# Binding an exposed strand of an invasion associated locus B family protein

The surface covered by this binder consisted mainly of a β-strand, the glycine-rich loop leading into it and a nearby helical arginine. It belonged to an invasion associated locus B family protein from Paenochrobactrum. All structures and outcomes here were computed rather than measured, and real binding may differ.

Target sequence: MSYSIVPKYLTLTAALLVSCAGTFSAYAQDNASSLLPGGASSLSETHGDWAVQCRLQAANDVKTKPHCSVSQQQQDNKGSRVLAVELQPTADGTSGALVLPFGLQLSKGVALQIDEAKPGASQQFSTCLPAGCIVPLNFGDAQLKALNAGKTLNLIAEAVNGGEVKLSISLDGFSAALIRVKELLK

Starting minibinder, 87 residues: VSDRPRYTFEAEFNEGDGRFRARIEASDDDDDYFSVSVSKSFSPSLRRRLRRAFARIAREFLRQGGSAPSRDAIYEAFGRVVRRLLR

Co-folded model of the target and the binder:
Amino acid sequence: MSYSIVPKYLTLTAALLVSCAGTFSAYAQDNASSLLPGGASSLSETHGDWAVQCRLQAANDVKTKPHCSVSQQQQDNKGSRVLAVELQPTADGTSGALVLPFGLQLSKGVALQIDEAKPGASQQFSTCLPAGCIVPLNFGDAQLKALNAGKTLNLIAEAVNGGEVKLSISLDGFSAALIRVKELLK
Amino acid sequence: VSDRPRYTFEAEFNEGDGRFRARIEASDDDDDYFSVSVSKSFSPSLRRRLRRAFARIAREFLRQGGSAPSRDAIYEAFGRVVRRLLR
């Protein structure tokens, strides 16, 4: 009977779930001093198009809050990195950096636009490294509210040969990722 | 056909002098896709048992729709599996 093949997987899965549930009850008693879930020293997870990453400041440091960030990177159809963004919550908002491809007019900076809203003032490039050209970011409450409600963060720059270059960062999962980082830092 | 996993979970644990890393990648479009990596210091048989245990955890998470409350449960299950199998 072909029916007998399937119960093996379902039984194992159900037993594992029950064991995990019992484990969670014991967790509350055993890992009260852990800074990251499960006693991890680092973790990463995805929320839509965004990644959450946390790590302990030092392997044995259970008193210092972890370092956590939200990030996204994108590649072209050849597998080359087109852009990256990494942000960390701060006391006053959120800060981090963009990593943009070479070939942009650095003196013109990069304007940020959420969806079809009016683009903001150009942000200045800091330096270029082998991985790309760096634009520091600092978002206050108003900008974070717009990012949390938006679908797309557009990056508007000028190519060295002239002409507009528009790159887009998905905001799908950005709000959930930022909330998740704040939960992990409690 | 999806080009990337919808769900990625990775965690690192320090047990004694060793470092253990567990990673799960899974996709709604490809129920068979997942990967597990573990420390090189583990025997092949232990690595297979860890991989099977983590795969079961990932499949149960996907079956539940990947809800936010269950994310901590994934890392807690990783930690418990590591501690139980490395005793």

Initially, the binder's first strand paired with target Ser41 to Thr46, while its second helix reached target Pro37, Gly38, Leu43, Glu45 and Arg180. Each design introduced changes into the best binder so far, called the parent sequence, and was compared with it.

## The pairing strand and the helices

Ala11→Gly + Glu60→Phe greatly reduced predicted binding. Binder Ala11 had rested against target Leu43, and Glu60, in the first helix, against target Leu17; afterwards the binder could not be placed reliably. Glycine may have loosened the strand, although either change could have been responsible.

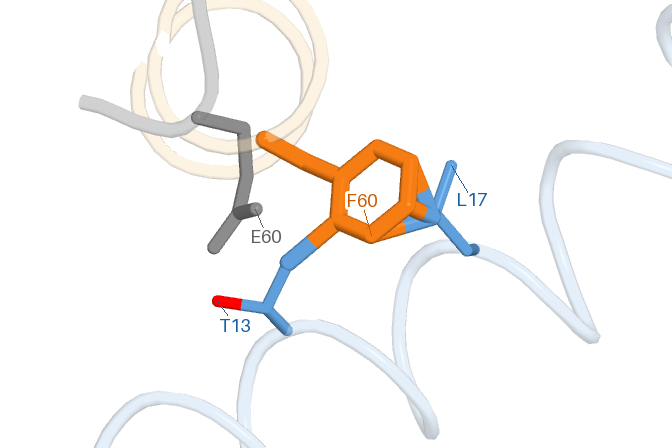
Glu60→Phe is shown with the old side chain in gray, the new one in orange, and target Thr13 and Leu17 in blue. Each close-up shows one of several predicted models, with close polar atoms joined by dashes; the text counts only contacts that most of the models share.

With Thr8→Asn + Phe9→Val, predicted affinity rose, and this design became the parent sequence. Binder Asn8 kept the backbone hydrogen bonds to target Thr46 and added packing against it. Val9 only grazed target Ser44 and Glu45, whereas Phe9 had leaned on Glu45. The binder shifted and its Arg71 now packed against that glutamate, perhaps using room left by the ring.

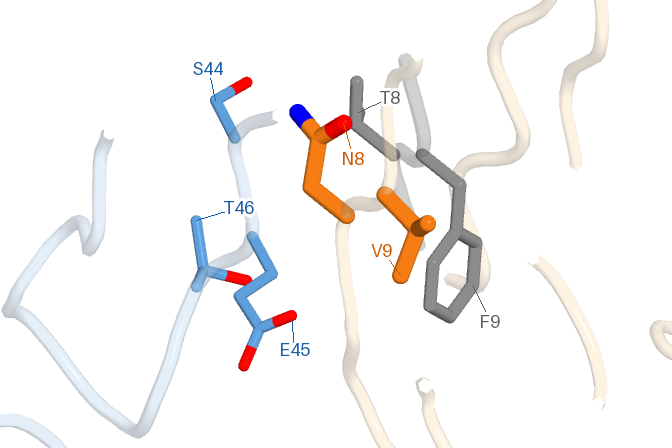
Thr8→Asn + Phe9→Val appears beside target Ser44, Glu45 and Thr46, with the old binder laid onto the new pose.

Ala11→Arg + Arg80→His was predicted to be severely damaging. Binder Ala11 had lightly touched target Ala40, Ser42 and Leu43, while Arg80, in the second helix, had no lasting contact. No dependable complex emerged, plausibly because a long, charged arginine did not fit the space around alanine.

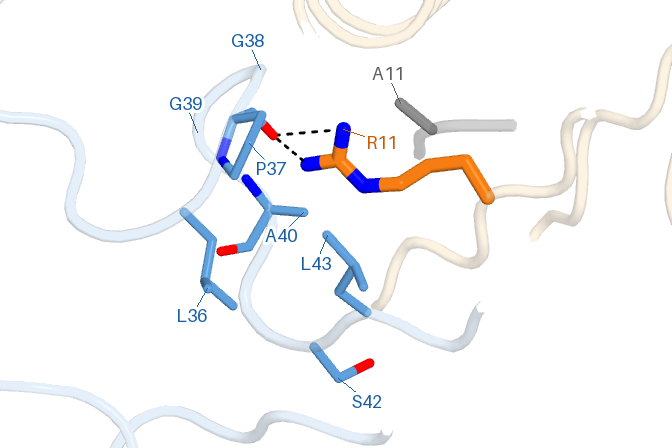
Ala11→Arg is shown with target Leu36 to Ala40, Ser42 and Leu43.

## The helices and their surroundings

Predicted binding fell sharply with Phe61→Asn + Arg80→Glu. The binder moved, although neither helical position held a steady target contact before or after. Replacing an aromatic side chain with a small polar one may have weakened the binder's own core.

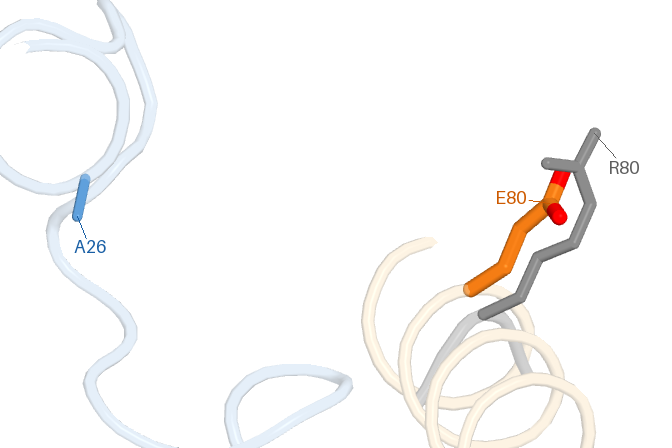
Arg80→Glu is shown with target Ala26.

Arg56→Asn + Arg59→Glu, both in the first helix, also brought a large fall in predicted affinity. Neither arginine had consistently touched the target, so contacts did not explain why the binder's placement became uncertain once these positive charges were removed.

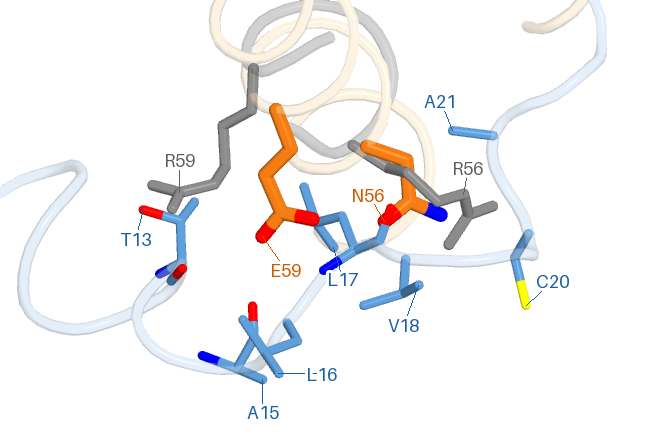
Arg56→Asn + Arg59→Glu is laid onto the parent's pose near target Thr13, Leu16, Leu17 and Cys20.

Tyr33→Glu + Arg71→Ile reduced predicted binding. Binder position 33, in the third strand, had no steady target partner in either form. Ile71 still packed against target Glu45 but could not supply arginine's hydrogen bond to the backbone of target Thr46. Binder Asn8 also lost a bond to that threonine, suggesting a looser hold on this end of the strand.

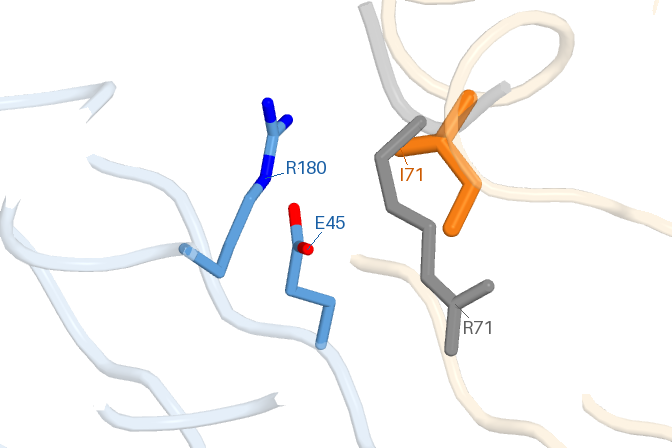
Arg71→Ile appears with target Glu45 and Arg180, with the old binder laid onto the new pose.

## The sheet and its loops

Glu10→Leu + Glu60→Ile was predicted to be advantageous and became the new parent sequence. Binder Leu10 retained the backbone pairing with target Ser44, and position 60 had no persistent contact before or after. The pose shifted, but the contacts did not explain the gain. Leucine may simply have suited the strand better than glutamate.

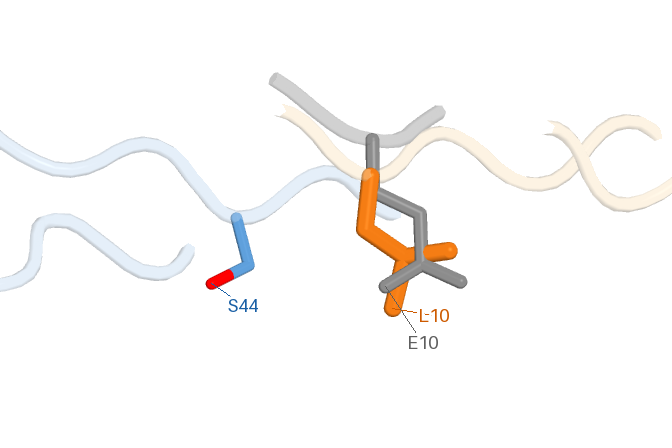
Glu10→Leu is shown beside target Ser44.

After Arg21→Pro + Ser27→Val, predicted affinity dropped steeply. Neither binder Arg21, in the second strand, nor Ser27, in a loop, had steadily engaged the target, yet no reliable complex remained. Proline lacks a backbone amide hydrogen and may have disrupted the binder's sheet.

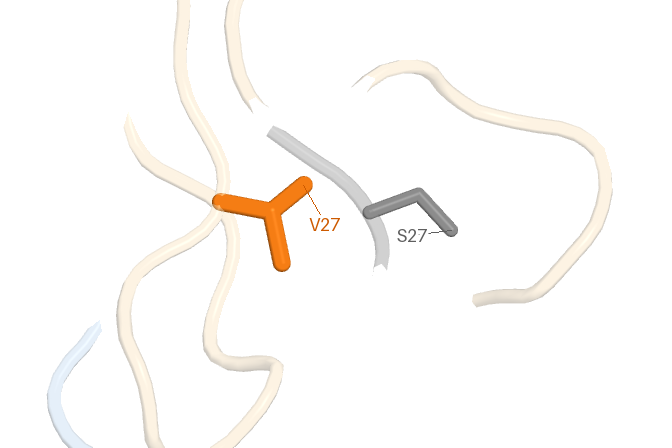
Ser27→Val is laid onto the parent's pose, with no target residue close enough to draw.

Asn14→Pro + Gly16→Lys strongly reduced predicted binding. Binder Asn14 had packed against and hydrogen-bonded to target Ser41, whereas proline only brushed target Gly39 and Ser41. Loop position 16 remained without a steady partner. As the binder shifted, its Arg71 gained a salt bridge to target Glu45, but its Asn8 lost a hydrogen bond to target Thr46.

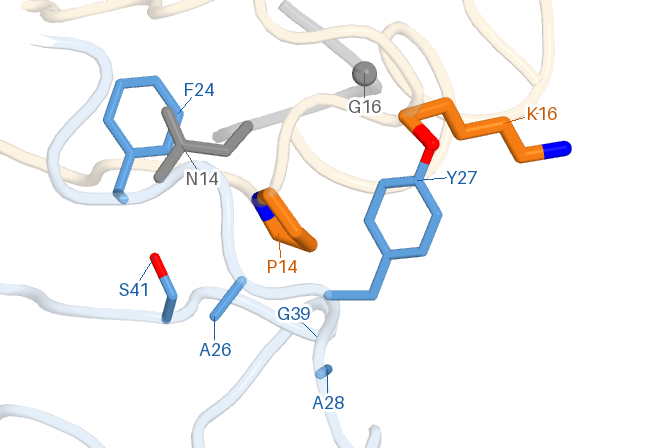
Asn14→Pro + Gly16→Lys appears near target Phe24, Tyr27, Gly39 and Ser41, with the old binder laid onto the new pose.

Ala11→Val + Asn14→Phe was predicted to be tolerated, with no clear gain, so the parent sequence was kept. Like alanine, binder Val11 lightly touched target Ser42 and Leu43. Phe14 packed against target Ser41 and made a backbone hydrogen bond to it, although binder Glu12 lost one. The asparagine side chain therefore seemed replaceable.

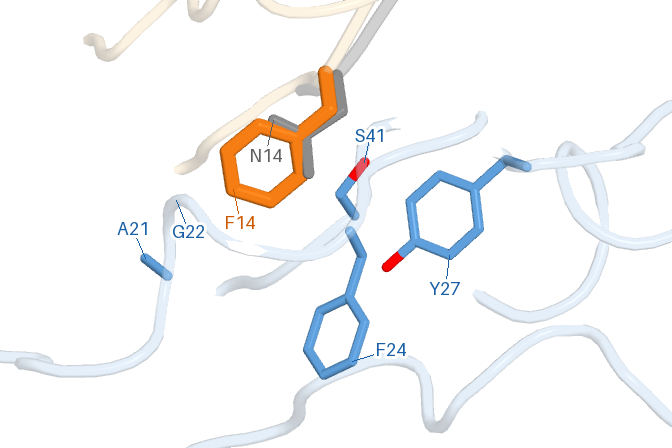
Asn14→Phe appears near target Phe24, Tyr27 and Ser41, with the old binder laid onto the new pose.

A large loss of predicted binding followed Tyr7→Ala + Leu10→Lys. Binder Tyr7 had only skimmed target Thr46, and Leu10 had paired with target Ser44 through backbone atoms that lysine also has. The absence of a convincing pose may instead have reflected poorer support for the strand within the binder.

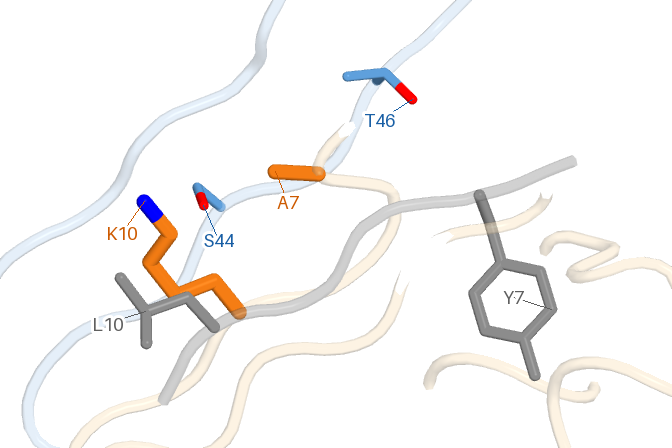
Tyr7→Ala + Leu10→Lys is shown with target Ser44 and Thr46.

Asn14→Pro + Val36→Ile was predicted to be highly damaging. Binder Pro14 again gave up the hydrogen bond to target Ser41, and Asn8 stopped packing against target Thr46. New links from binder Ile36 to the backbone of target Tyr3, and from Arg71 to target Glu45, did not compensate. Two similar results with different accompanying changes implicated proline, which generally suits a pairing strand poorly.

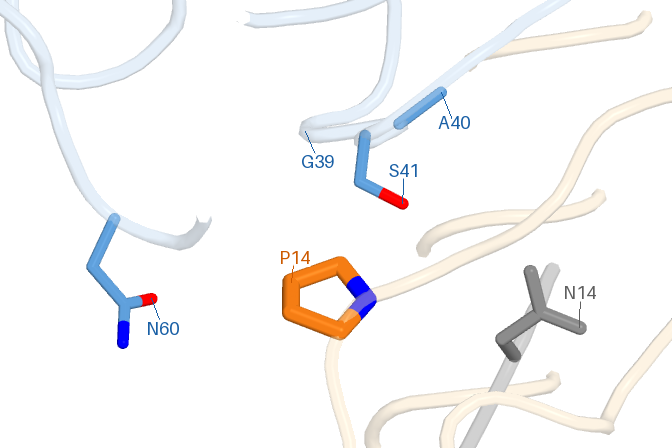
Asn14→Pro appears with target Gly39, Ala40, Ser41 and Asn60, with the old binder laid onto the new pose.

## The second helix and the glycine-rich loop

Predicted affinity fell greatly with Arg71→Glu + Glu76→Thr. Binder Arg71 had lain against target Glu45 and His47 and bonded to the Thr46 backbone, while binder Glu76 had bonded to the backbone of target Gly38. The new design had no trustworthy placement, possibly because Glu71 was repelled by target Glu45.

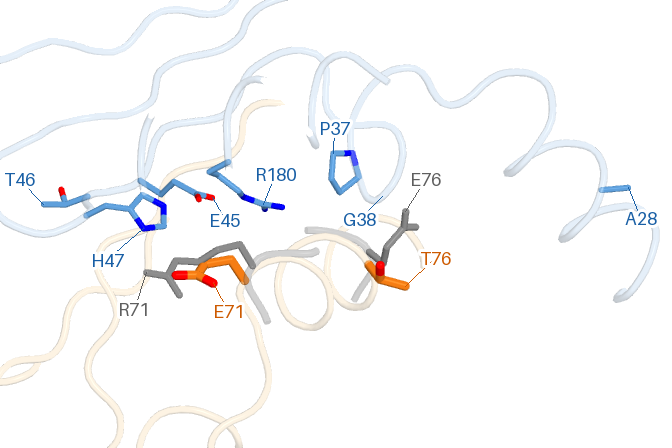
Arg71→Glu + Glu76→Thr is shown with target Pro37, Gly38, Glu45, Thr46, His47 and Arg180.

Ala58→Val + Glu76→Asp left predicted binding much reduced. Binder Asp76 kept the bond to target Gly38 and added one to target Asn31, while Arg71 gained a salt bridge to target Glu45. Position 58, in the first helix, had no regular target contact either way, so the contacts left the loss unexplained.

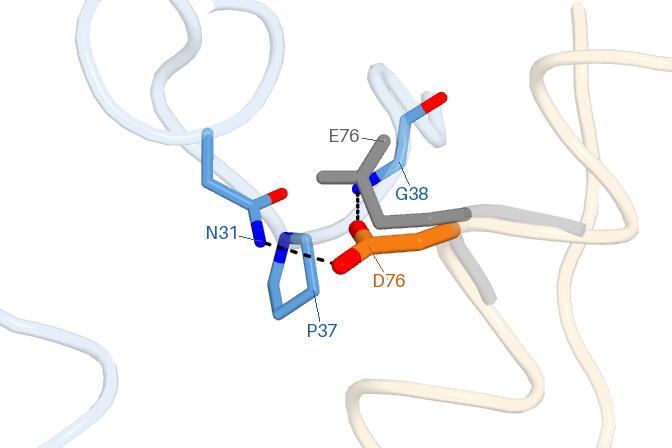
Glu76→Asp appears with target Asn31, Pro37 and Gly38, with the old binder laid onto the new pose.

Arg71→Tyr + Tyr75→Arg was predicted to be very damaging. Binder Tyr75 had covered target Pro37 and Leu43 and hydrogen-bonded to Glu45, next to the contacts of binder Arg71. The swap left no well-defined complex, suggesting that the ring and the positive charge were not interchangeable.

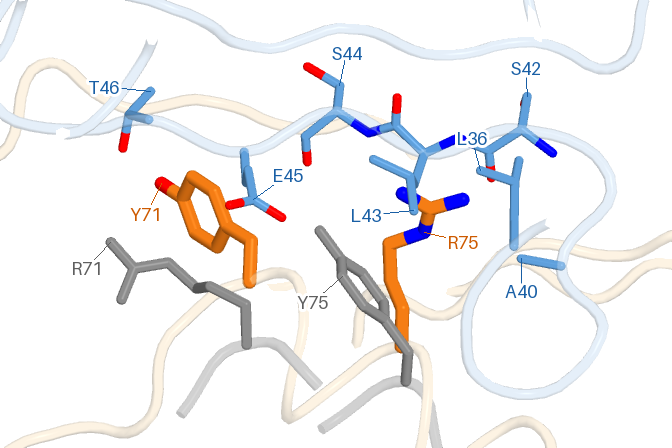
Arg71→Tyr + Tyr75→Arg is laid onto the parent's pose near target Leu43, Glu45 and Thr46.

With Pro44→Ala + Glu76→Asp, predicted binding was essentially unchanged, and the parent sequence was retained. Binder position 44, in the first helix, had no steady contact before or after, and the shorter Asp76 still reached the backbone of target Gly38. This pointed to Ala58→Val as the likelier cause of the earlier loss, perhaps through crowding within the binder.

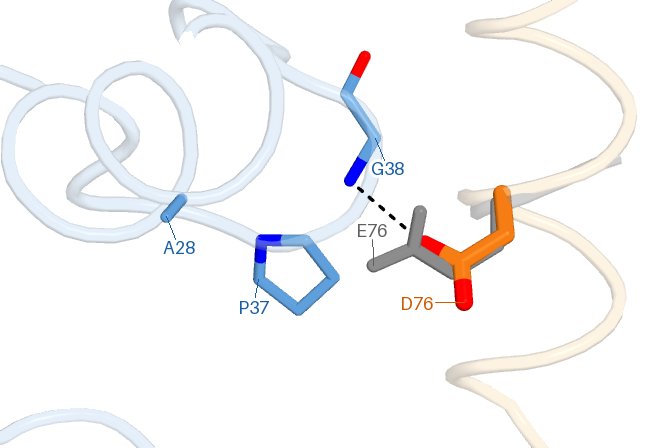
Glu76→Asp is shown with target Ala28, Pro37 and Gly38.

## The whole interface

The best design carried Thr8→Asn + Phe9→Val + Glu10→Leu + Glu60→Ile. Its predicted binding was greatly improved over the start, and its interface was modelled with confidence.

Final sequence: VSDRPRYNVLAEFNEGDGRFRARIEASDDDDDYFSVSVSKSFSPSLRRRLRRAFARIARIFLRQGGSAPSRDAIYEAFGRVVRRLLR

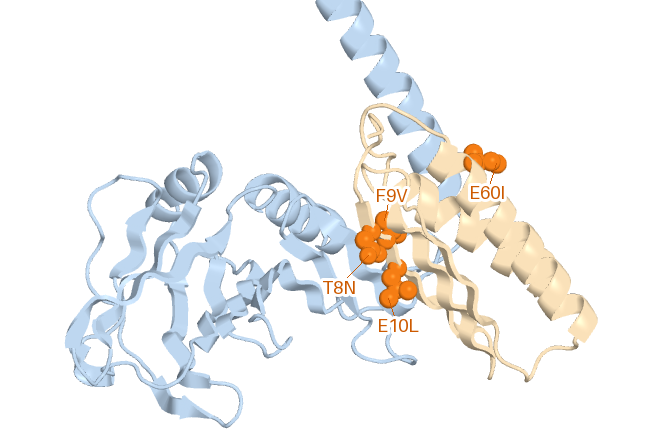
The final complex is shown with the target in pale blue, the binder in pale orange, and side chains that differ from the start as orange spheres.

The predictions favored a binder strand whose backbone at positions 8, 10 and 12 paired with target Thr46, Ser44, Ser42 and Ser41. Along it, they favored Asn8 with Val9, Leu10 (introduced with helical Ile60), and a small nonpolar residue at 11. Binder Phe13 covered target Gly39 and Ala40, and either asparagine or phenylalanine at 14 could meet target Ser41.

On the second helix, the favored arrangement placed Arg71 at target Glu45 to His47, aromatic Tyr75 over target Pro37 and Leu43, and an acidic residue at 76 against the backbone of target Gly38. Salt bridges from binder Asp72 to target Arg180 and from binder Arg6 to target Asp49 completed the interface, though neither was tested directly.

Because changes came in pairs, individual penalties remained inferences. The predictions argued against proline in the binder's strands, glycine or arginine at 11, and replacing Arg71 or Tyr75. They also favored leaving the supporting fold intact, since several large losses arose at positions with no steady target contact.